# Shaping a minibinder against a xylose isomerase-like TIM barrel protein

The binder covers a patch of helices and loops where acidic and basic side chains mingle with tyrosines. This surface belongs to a bacterial xylose isomerase-like TIM barrel domain-containing protein, whose sequence here may be a single domain.

Target: MLTLSTDTLKGYSLDRIFRFAKELEIDGIDLAIDLKQYDTLSADYLIELKEKYKLPITSIQTPSVSSINTVLSAIELAKKINCRIIIVQPPKLLNHKYASWLKKKVPLIRKKESISIALENAPNKTYLGFIPEYTMNNLNELKNFKHACLDTTRVAQRKEDLIRVYTVLKDYLVHIHLSNMYRNKSYYLPQTGVLPMESFLAKLKQENYKGAISIKVNPKHIEAEDAEKAKTNLKDIKKFYEKYFINS

Starting 65-residue minibinder: MLRAAAEDPDEFLEQIQNNDELVRRFMRLMARSDESFRRMYRRGMDLDEFRRYLRHYIRYLFRRR

In silico complex, binder last:
Amino acid sequence: MLTLSTDTLKGYSLDRIFRFAKELEIDGIDLAIDLKQYDTLSADYLIELKEKYKLPITSIQTPSVSSINTVLSAIELAKKINCRIIIVQPPKLLNHKYASWLKKKVPLIRKKESISIALENAPNKTYLGFIPEYTMNNLNELKNFKHACLDTTRVAQRKEDLIRVYTVLKDYLVHIHLSNMYRNKSYYLPQTGVLPMESFLAKLKQENYKGAISIKVNPKHIEAEDAEKAKTNLKDIKKFYEKYFINS
Amino acid sequence: MLRAAAEDPDEFLEQIQNNDELVRRFMRLMARSDESFRRMYRRGMDLDEFRRYLRHYIRYLFRRR
């Protein structure tokens, strides 16, 4: 199924983002929590939008720096709005409590709440050239978390092979953030850039991927300040997805 | 304006529900004071969109009062 990350239209209200998704016949909303935007935090508002537009919220992304508290808050929101997928970030290097909590408590919470809590690949940034910014972020650790989200731009930033990363993670993959990297621009349109996106989508189809594929691009690359240009760019992304995943 | 909303949020919301001029004034006030909302305002938020946003915003802020 094709979903729309609310980050792709950051700067619009969620009401307008639901309207974009409805008009483009996108299958659901991938909600990015923004602690500075109350509307991403209100279960009652989100329920009203789901009902108005007849669109599910299929997934919730925690804030860009995840913690125990932000994940617990996302779990409570997910329960209230009947969302079954939460996407979390790897721990920052010194956040040992969050790392331990992810390993020990999340498996129990998944079982109790029937919610998939998936770990997303983070950028492979280092301090001083050798101190990693994140823990739990190598490919084996992402696999061993048992529920994975794959961000395709992060694969390019890490200089990894997209098909190989997918092959390692595929049995645990519940969500994909779809974007490309073009002329060093991150979160570019999926059809344009260094990643072999056509082959990747065809591989997902061949192997019967059942999870969500979420459009997650930088708003400036779809010209989001102009609603009509944003719609045109999102249509082009949807056509690309249909050509290589649906009709391949 | 926020004082009236704090005392009786539902009464406040009823008073502005059908007053487009008051809703537009409150929308502009929020855009001056809230950077995140200002971006949504600049993107052309319409009155019905803002009424839904405001209803839940006021209830979110003052539900415990």
């Amino acid at each position: 199924m094709l979903t729309l990350s609310t980050d792709t239209l950051k700067g619009y209200s969620l009401d307008r983002i639901f309207r974009f998704a409805k008009e483009l016949e996108i299958d659901g909303i991938d909600l990015a929590i923004d602690l500075k935007q109350y509307d991403t935090l209100s279960a009652d508002y989100l329920i009203e939008l789901k009902e108005k537009y007849k669109l599910p919220i299929t997934s919730i992304q925690t804030p860009s720096v995840s913690s125990i508290n932000t994940v617990l808050s996302a779990i409570e929101l997910a329960k209230k709005i009947n969302c079954r997928i939460i996407i979390v970030q790897p721990p920052k290097l010194l956040n040992h409590k969050y790392a331990s909590w992810l390993k020990k408590k999340v498996p129990l919470i998944r079982k109790k709440e029937s919610i998939s809590i998936a770990l997303e690949n983070a950028p492979n940034k280092t301090y001083l050239g050798f101190i990693p910014e994140y823990t739990m972020n190598n490919l084996n650790e992402l696999k061993n978390f048992k529920h994975a989200c794959l961000d395709t731009t992060r694969v390019a930033q890490r200089k990894e092979d997209l098909i190989r990363v997918y092959t390692v993670l595929k049995d645990y993959l519940v969500h994909i953030h779809l974007s490309n990297m073009y002329r060093n621009k991150s979160y570019y349109l999926p059809q344009t850039g260094v990643l072999p996106m056509e082959s990747f989508l065809a591989k997902l189809k061949q192997e019967n991927y059942k999870g969500a594929i979420s459009i997650k691009v930088n708003p400036k690359h779809i010209e989001a300040e102009d609603a009509e240009k944003a719609k045109t760019n999102l249509k082009d992304i949807k056509k690309f997805y249909e050509k290589y995943f649906i009709n391949s | 304006m926020l004082r009236a909303a704090a005392e009786d949020p539902d009464e406040f919301l009823e008073q502005i529900q059908n007053n487009d001029e008051l809703v537009r004034r409150f929308m502009r006030l929020m855009a001056r004071s809230d950077e995140s909302f200002r971006r949504m305002y600049r993107r052309g938020m319409d009155l019905d969109e803002f009424r839904r946003y405001l209803r839940h915003y006021i209830r979110y802020l003052f539900r415990r009062r």

All complexes are computer models, and the binding outcomes drawn from them are predicted, not measured. Each variant is built on and compared with the baseline, the best design so far. Residues belong to the binder unless assigned to the target.

## 1. R52N and Y57I

What happens when R52N replaces an arginine salt-bridged to target D15, and Y57I a ring lying against target Y38?

The modelled interface deteriorates sharply, leaving no reliable pose. Losing either the charge or the ring could be responsible.

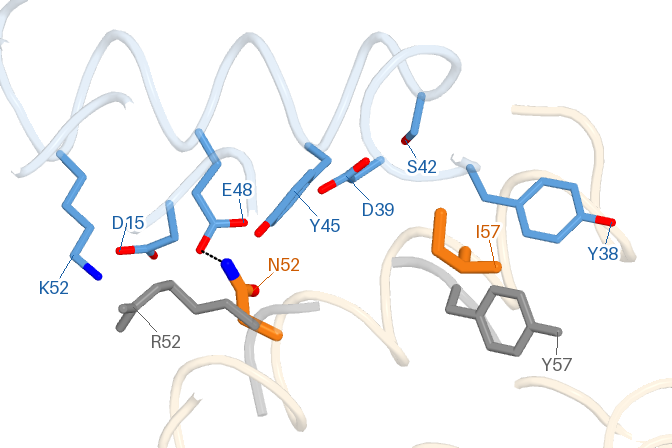
R52N and Y57I near target D15 and Y38, with old side chains gray, new ones orange and target residues blue. The close-ups each come from a single predicted structure, whose polar contacts are dashed; the text counts only contacts that most of the models share.

## 2. R39L and E49R

R39 touches target G11, while E49 hydrogen-bonds to target S13 and pairs with target R16 and R19. How do R39L and E49R fare?

They are predicted to impair binding severely. The binder has no dependable placement, plausibly because R49 would face two arginines, though R39L may contribute.

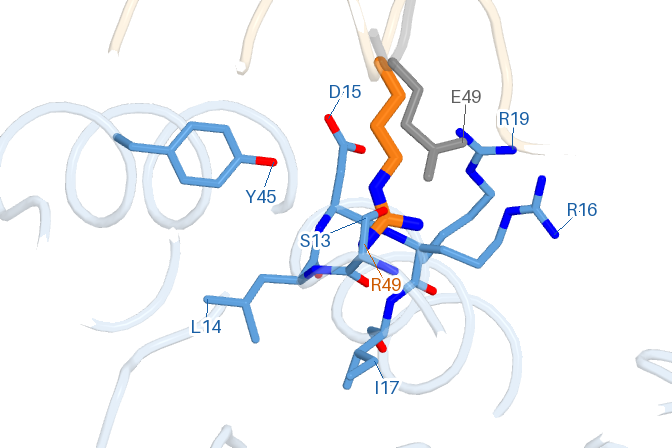
E49R overlaid on the earlier pose, near target S13, R16 and R19.

## 3. Y57A

Y57 rests against target Y38 and hydrogen-bonds to it through the backbone. What does Y57A do?

It gives a far poorer predicted binder with an uncertain pose. Alanine keeps the backbone, so the missing ring's packing is the likely cause.

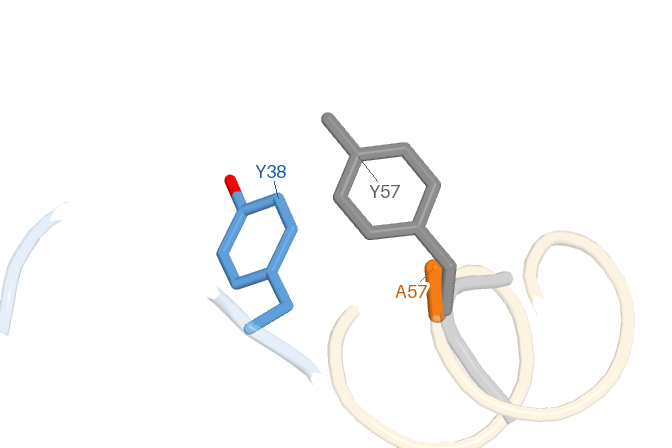
Y57A beside target Y38.

## 4. R52W and H56V

R52 pairs with target D15, and H56 nestles among target Y38, D44 and Y45, hydrogen-bonding to target E48. What follows from R52W with H56V?

Predicted binding diminishes greatly, and no convincing complex emerges. Neither new side chain complements an acid, which may explain the loss.

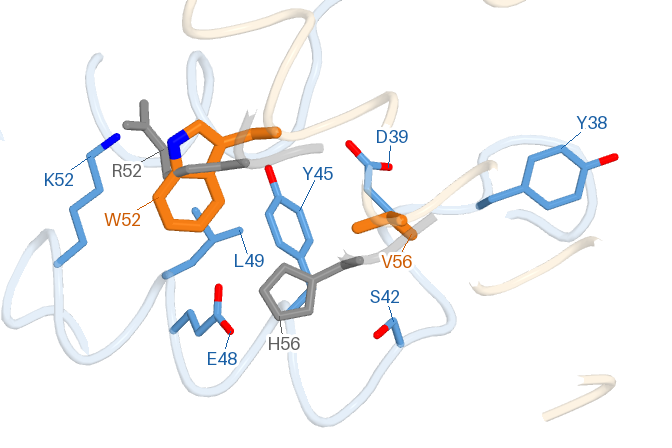
R52W and H56V near target Y38, Y45, E48 and K52.

## 5. Y60W

Y60, on helix 5, leans on target Y38. What if Y60W enlarges the ring?

The modelled interface improves, and this variant becomes the baseline. W60 meets the same tyrosine, probably covering it with a broader aromatic face.

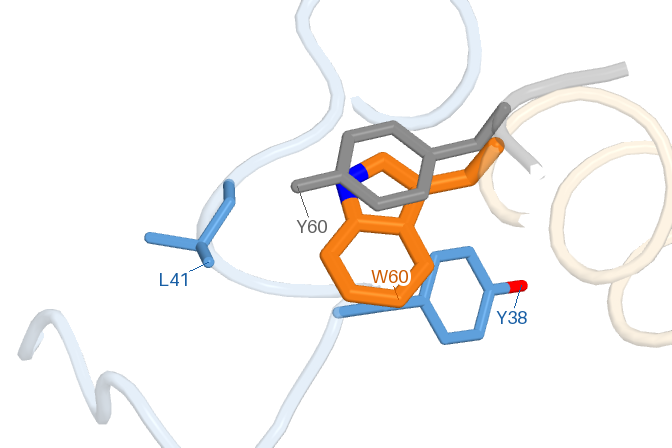
Y60W beside target Y38 and L41.

## 6. H56V

How does H56V fare alone, replacing the histidine that contacts target Y38, D44, Y45 and E48?

The variant is a poorer predicted binder. V56 still touches both target tyrosines but neither acid, and some contacts elsewhere lapse, including the S36 hydrogen bond to target Q37. Histidine seems to suit this site by offering both packing and polarity.

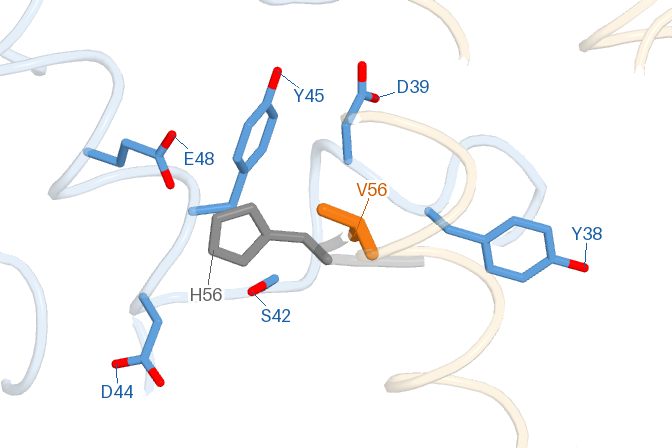
H56V among target Y38, D44, Y45 and E48.

## 7. W60V

W60 lies against target Y38. What comes of W60V?

The modelled interface deteriorates markedly. Valine still reaches target Y38, but the Y53 backbone loses its hydrogen bond to that residue. The order of tryptophan, then tyrosine, then valine suggests that position 60 rewards a large aromatic surface.

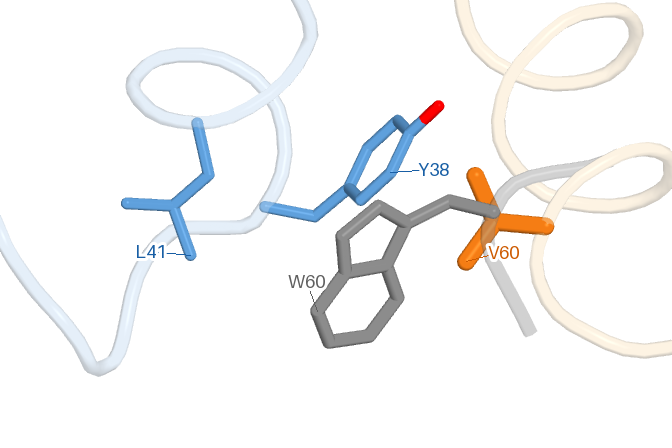
W60V beside target Y38 and L41.

## 8. R43L and E49V

R43 hydrogen-bonds to the backbone of target K10 and touches target G11, Y12 and E225; E49 pairs with target R16 and R19. What do R43L and E49V bring?

Together they are predicted to diminish binding greatly, and the pose becomes unreliable. Presumably these hydrocarbon side chains cannot stand in for the polar links, though their separate costs are unknown.

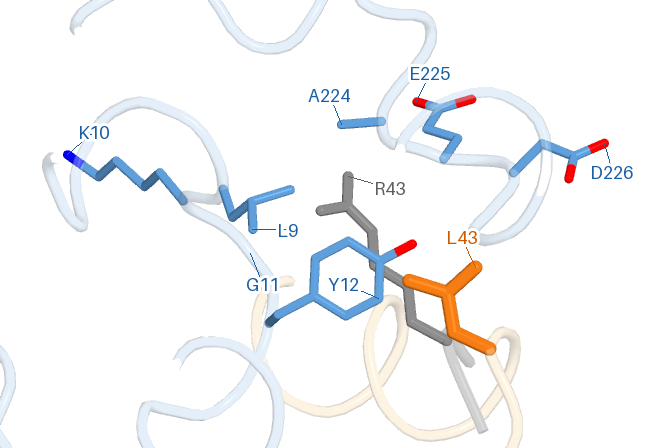
R43L overlaid on the earlier pose, near target K10, G11, Y12 and E225.

## 9. D46L and E49I

Loop residue D46 and helical E49 both form salt bridges to target R19. Where do D46L and E49I lead?

To a much poorer predicted binder, with no settled pose. Removing both acids probably leaves the target's arginines without compensating charge.

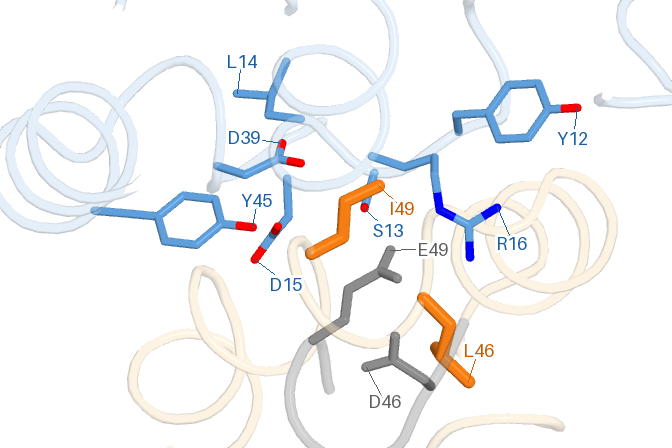
D46L and E49I overlaid on the earlier pose, near target S13, D15 and R16.

## 10. A6L and M45L

A6, in helix 1, has no lasting target contact, and loop residue M45 only grazes target S13 and R16. What is the effect of A6L with M45L?

The pair is predicted to impair binding heavily. L6 still lacks a steady partner, and L45 just brushes target S13. E49 loses its hydrogen bond to that serine and sits near the like-charged target D15. The replaced residues' own contacts explain little, so the effect may be indirect.

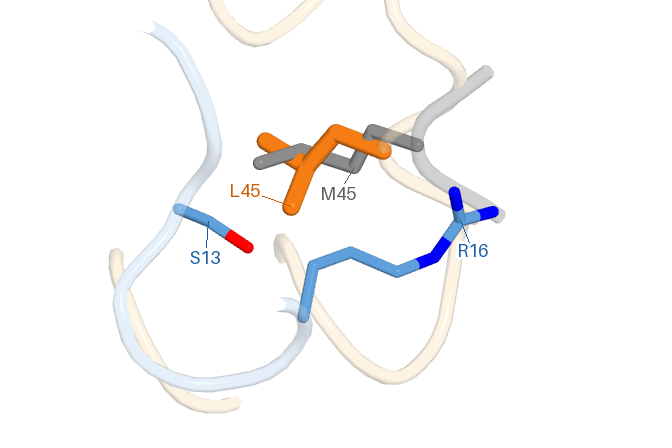
M45L near target S13 and R16.

## 11. R52N

R52 bridges to target D15 and touches target E48 and K52, despite positive charges nearby. What does R52N do by itself?

The modelled interface deteriorates substantially. N52 hydrogen-bonds to target E48, but the salt bridge is gone and E49 lies close to target D15. Arginine may be needed to offset these neighbouring acids.

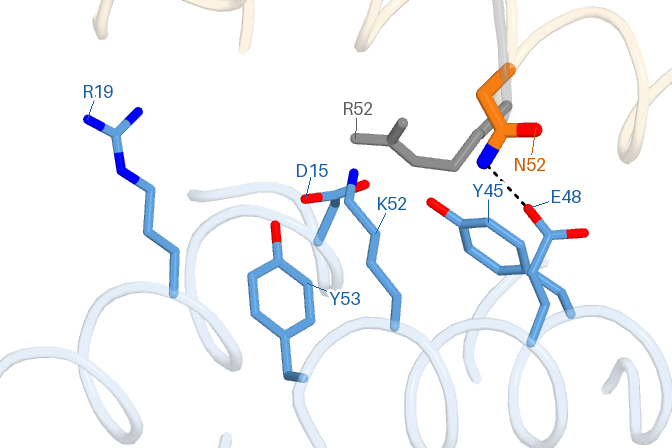
R52N near target D15, E48 and K52.

## 12. R43Q

From helix 4, R43 contacts the target's loops at K10, G11, Y12 and E225. How does the design respond to R43Q?

Predicted binding diminishes steeply, and the binder cannot be placed with confidence. Glutamine is polar too, so arginine's reach or charge appears to matter.

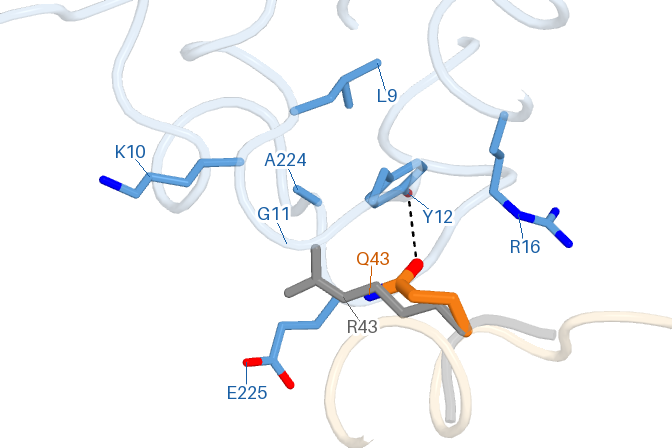
R43Q near target K10, G11, Y12 and E225.

## 13. D46E and E49D

D46 pairs with target R19, and E49 engages target S13, R16 and R19. What if D46E and E49D change length while keeping charge?

The result is a far poorer predicted binder. E46 hardly reaches target R19. D49 bridges to target R19 and K52, but loses target S13 and R16 and sits near the acidic target D15. The G44 backbone also lets go of target R16. Placement of the charge seems to count alongside its sign.

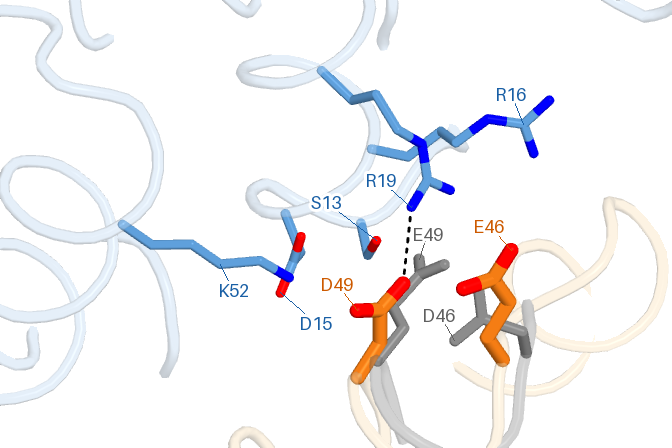
D46E and E49D near target D15, R16, R19 and K52.

## 14. M40F and R55K

M40 lies on target Y12 and S13, sharing a backbone hydrogen bond with target G11, while R55 pairs with target E48. What do M40F and R55K change?

They are predicted to boost binding, and both join W60 in the baseline. F40 keeps methionine's contacts and adds packing against target G11, while K55 preserves the salt bridge, although S36 and R43 lose hydrogen bonds. A flat ring may fit well over glycine, but neither replacement is tested alone.

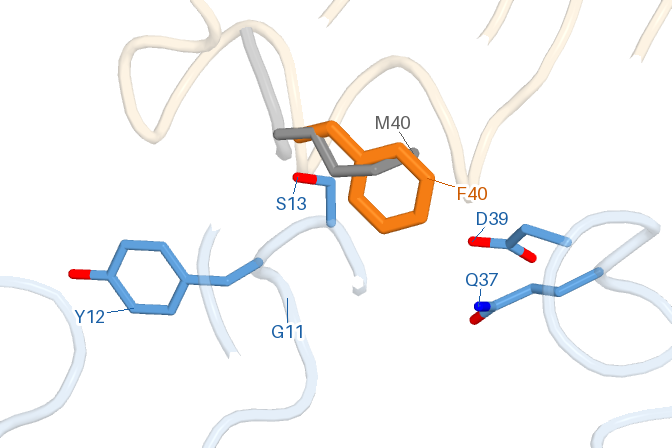
M40F beside target G11, Y12 and S13.

## 15. E49R

E49 still pairs with target R16 and R19. How does E49R fare on its own?

It is predicted to impair binding drastically, with no trustworthy pose. Reversing the charge likely turns attraction to both arginines into repulsion.

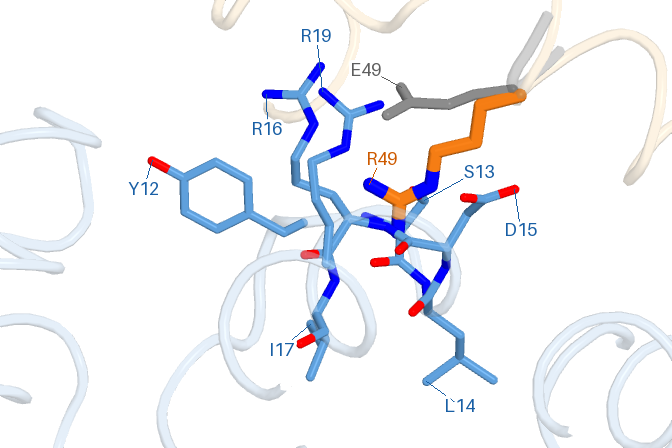
E49R overlaid on the earlier pose, near target D15, R16 and R19.

## 16. S36Q and D46T

S36 touches target Q37, and D46 bridges to target R19. What results from S36Q with D46T?

Predicted binding is essentially unchanged, so the baseline stays. Q36 still meets target Q37, while T46 gives up the salt bridge and merely skims target R16. That bridge may be dispensable, unless Q36 compensates for it.

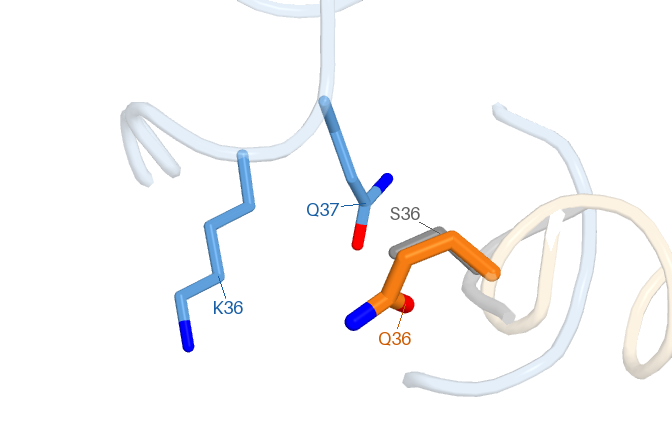
S36Q beside target K36 and Q37.

## What does this target want from a binder?

The best design overall carries M40F, R55K and Y60W. It is a far better predicted binder than the start, with a confidently modelled interface.

Final design: MLRAAAEDPDEFLEQIQNNDELVRRFMRLMARSDESFRRFYRRGMDLDEFRRYLKHYIRWLFRRR

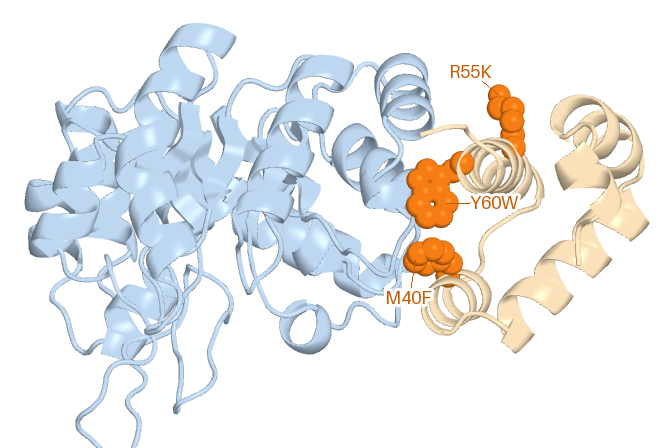
The final complex, with the target pale blue, the binder pale orange and side chains that differ from the start as orange spheres.

Around target Y38, the predictions favor aromatic side chains: tyrosine at 57, tryptophan at 60 and histidine at 56, which also hydrogen-bonds to target E48. Y53 joins this cluster but is untested.

They also favor well-placed charges: glutamate at 49 for target R16 and R19, arginine at 52 for target D15, and arginine at 43 against the target's loops. Phenylalanine at 40 and lysine at 55 are favored as a pair, while positions 36 and 46 appear to allow some variation.

The models argue against trading the rings for small aliphatic groups, reversing the charge at 49, or neutralizing 43 or 52. Even residues with little target contact deserve care, as A6L with M45L suggests.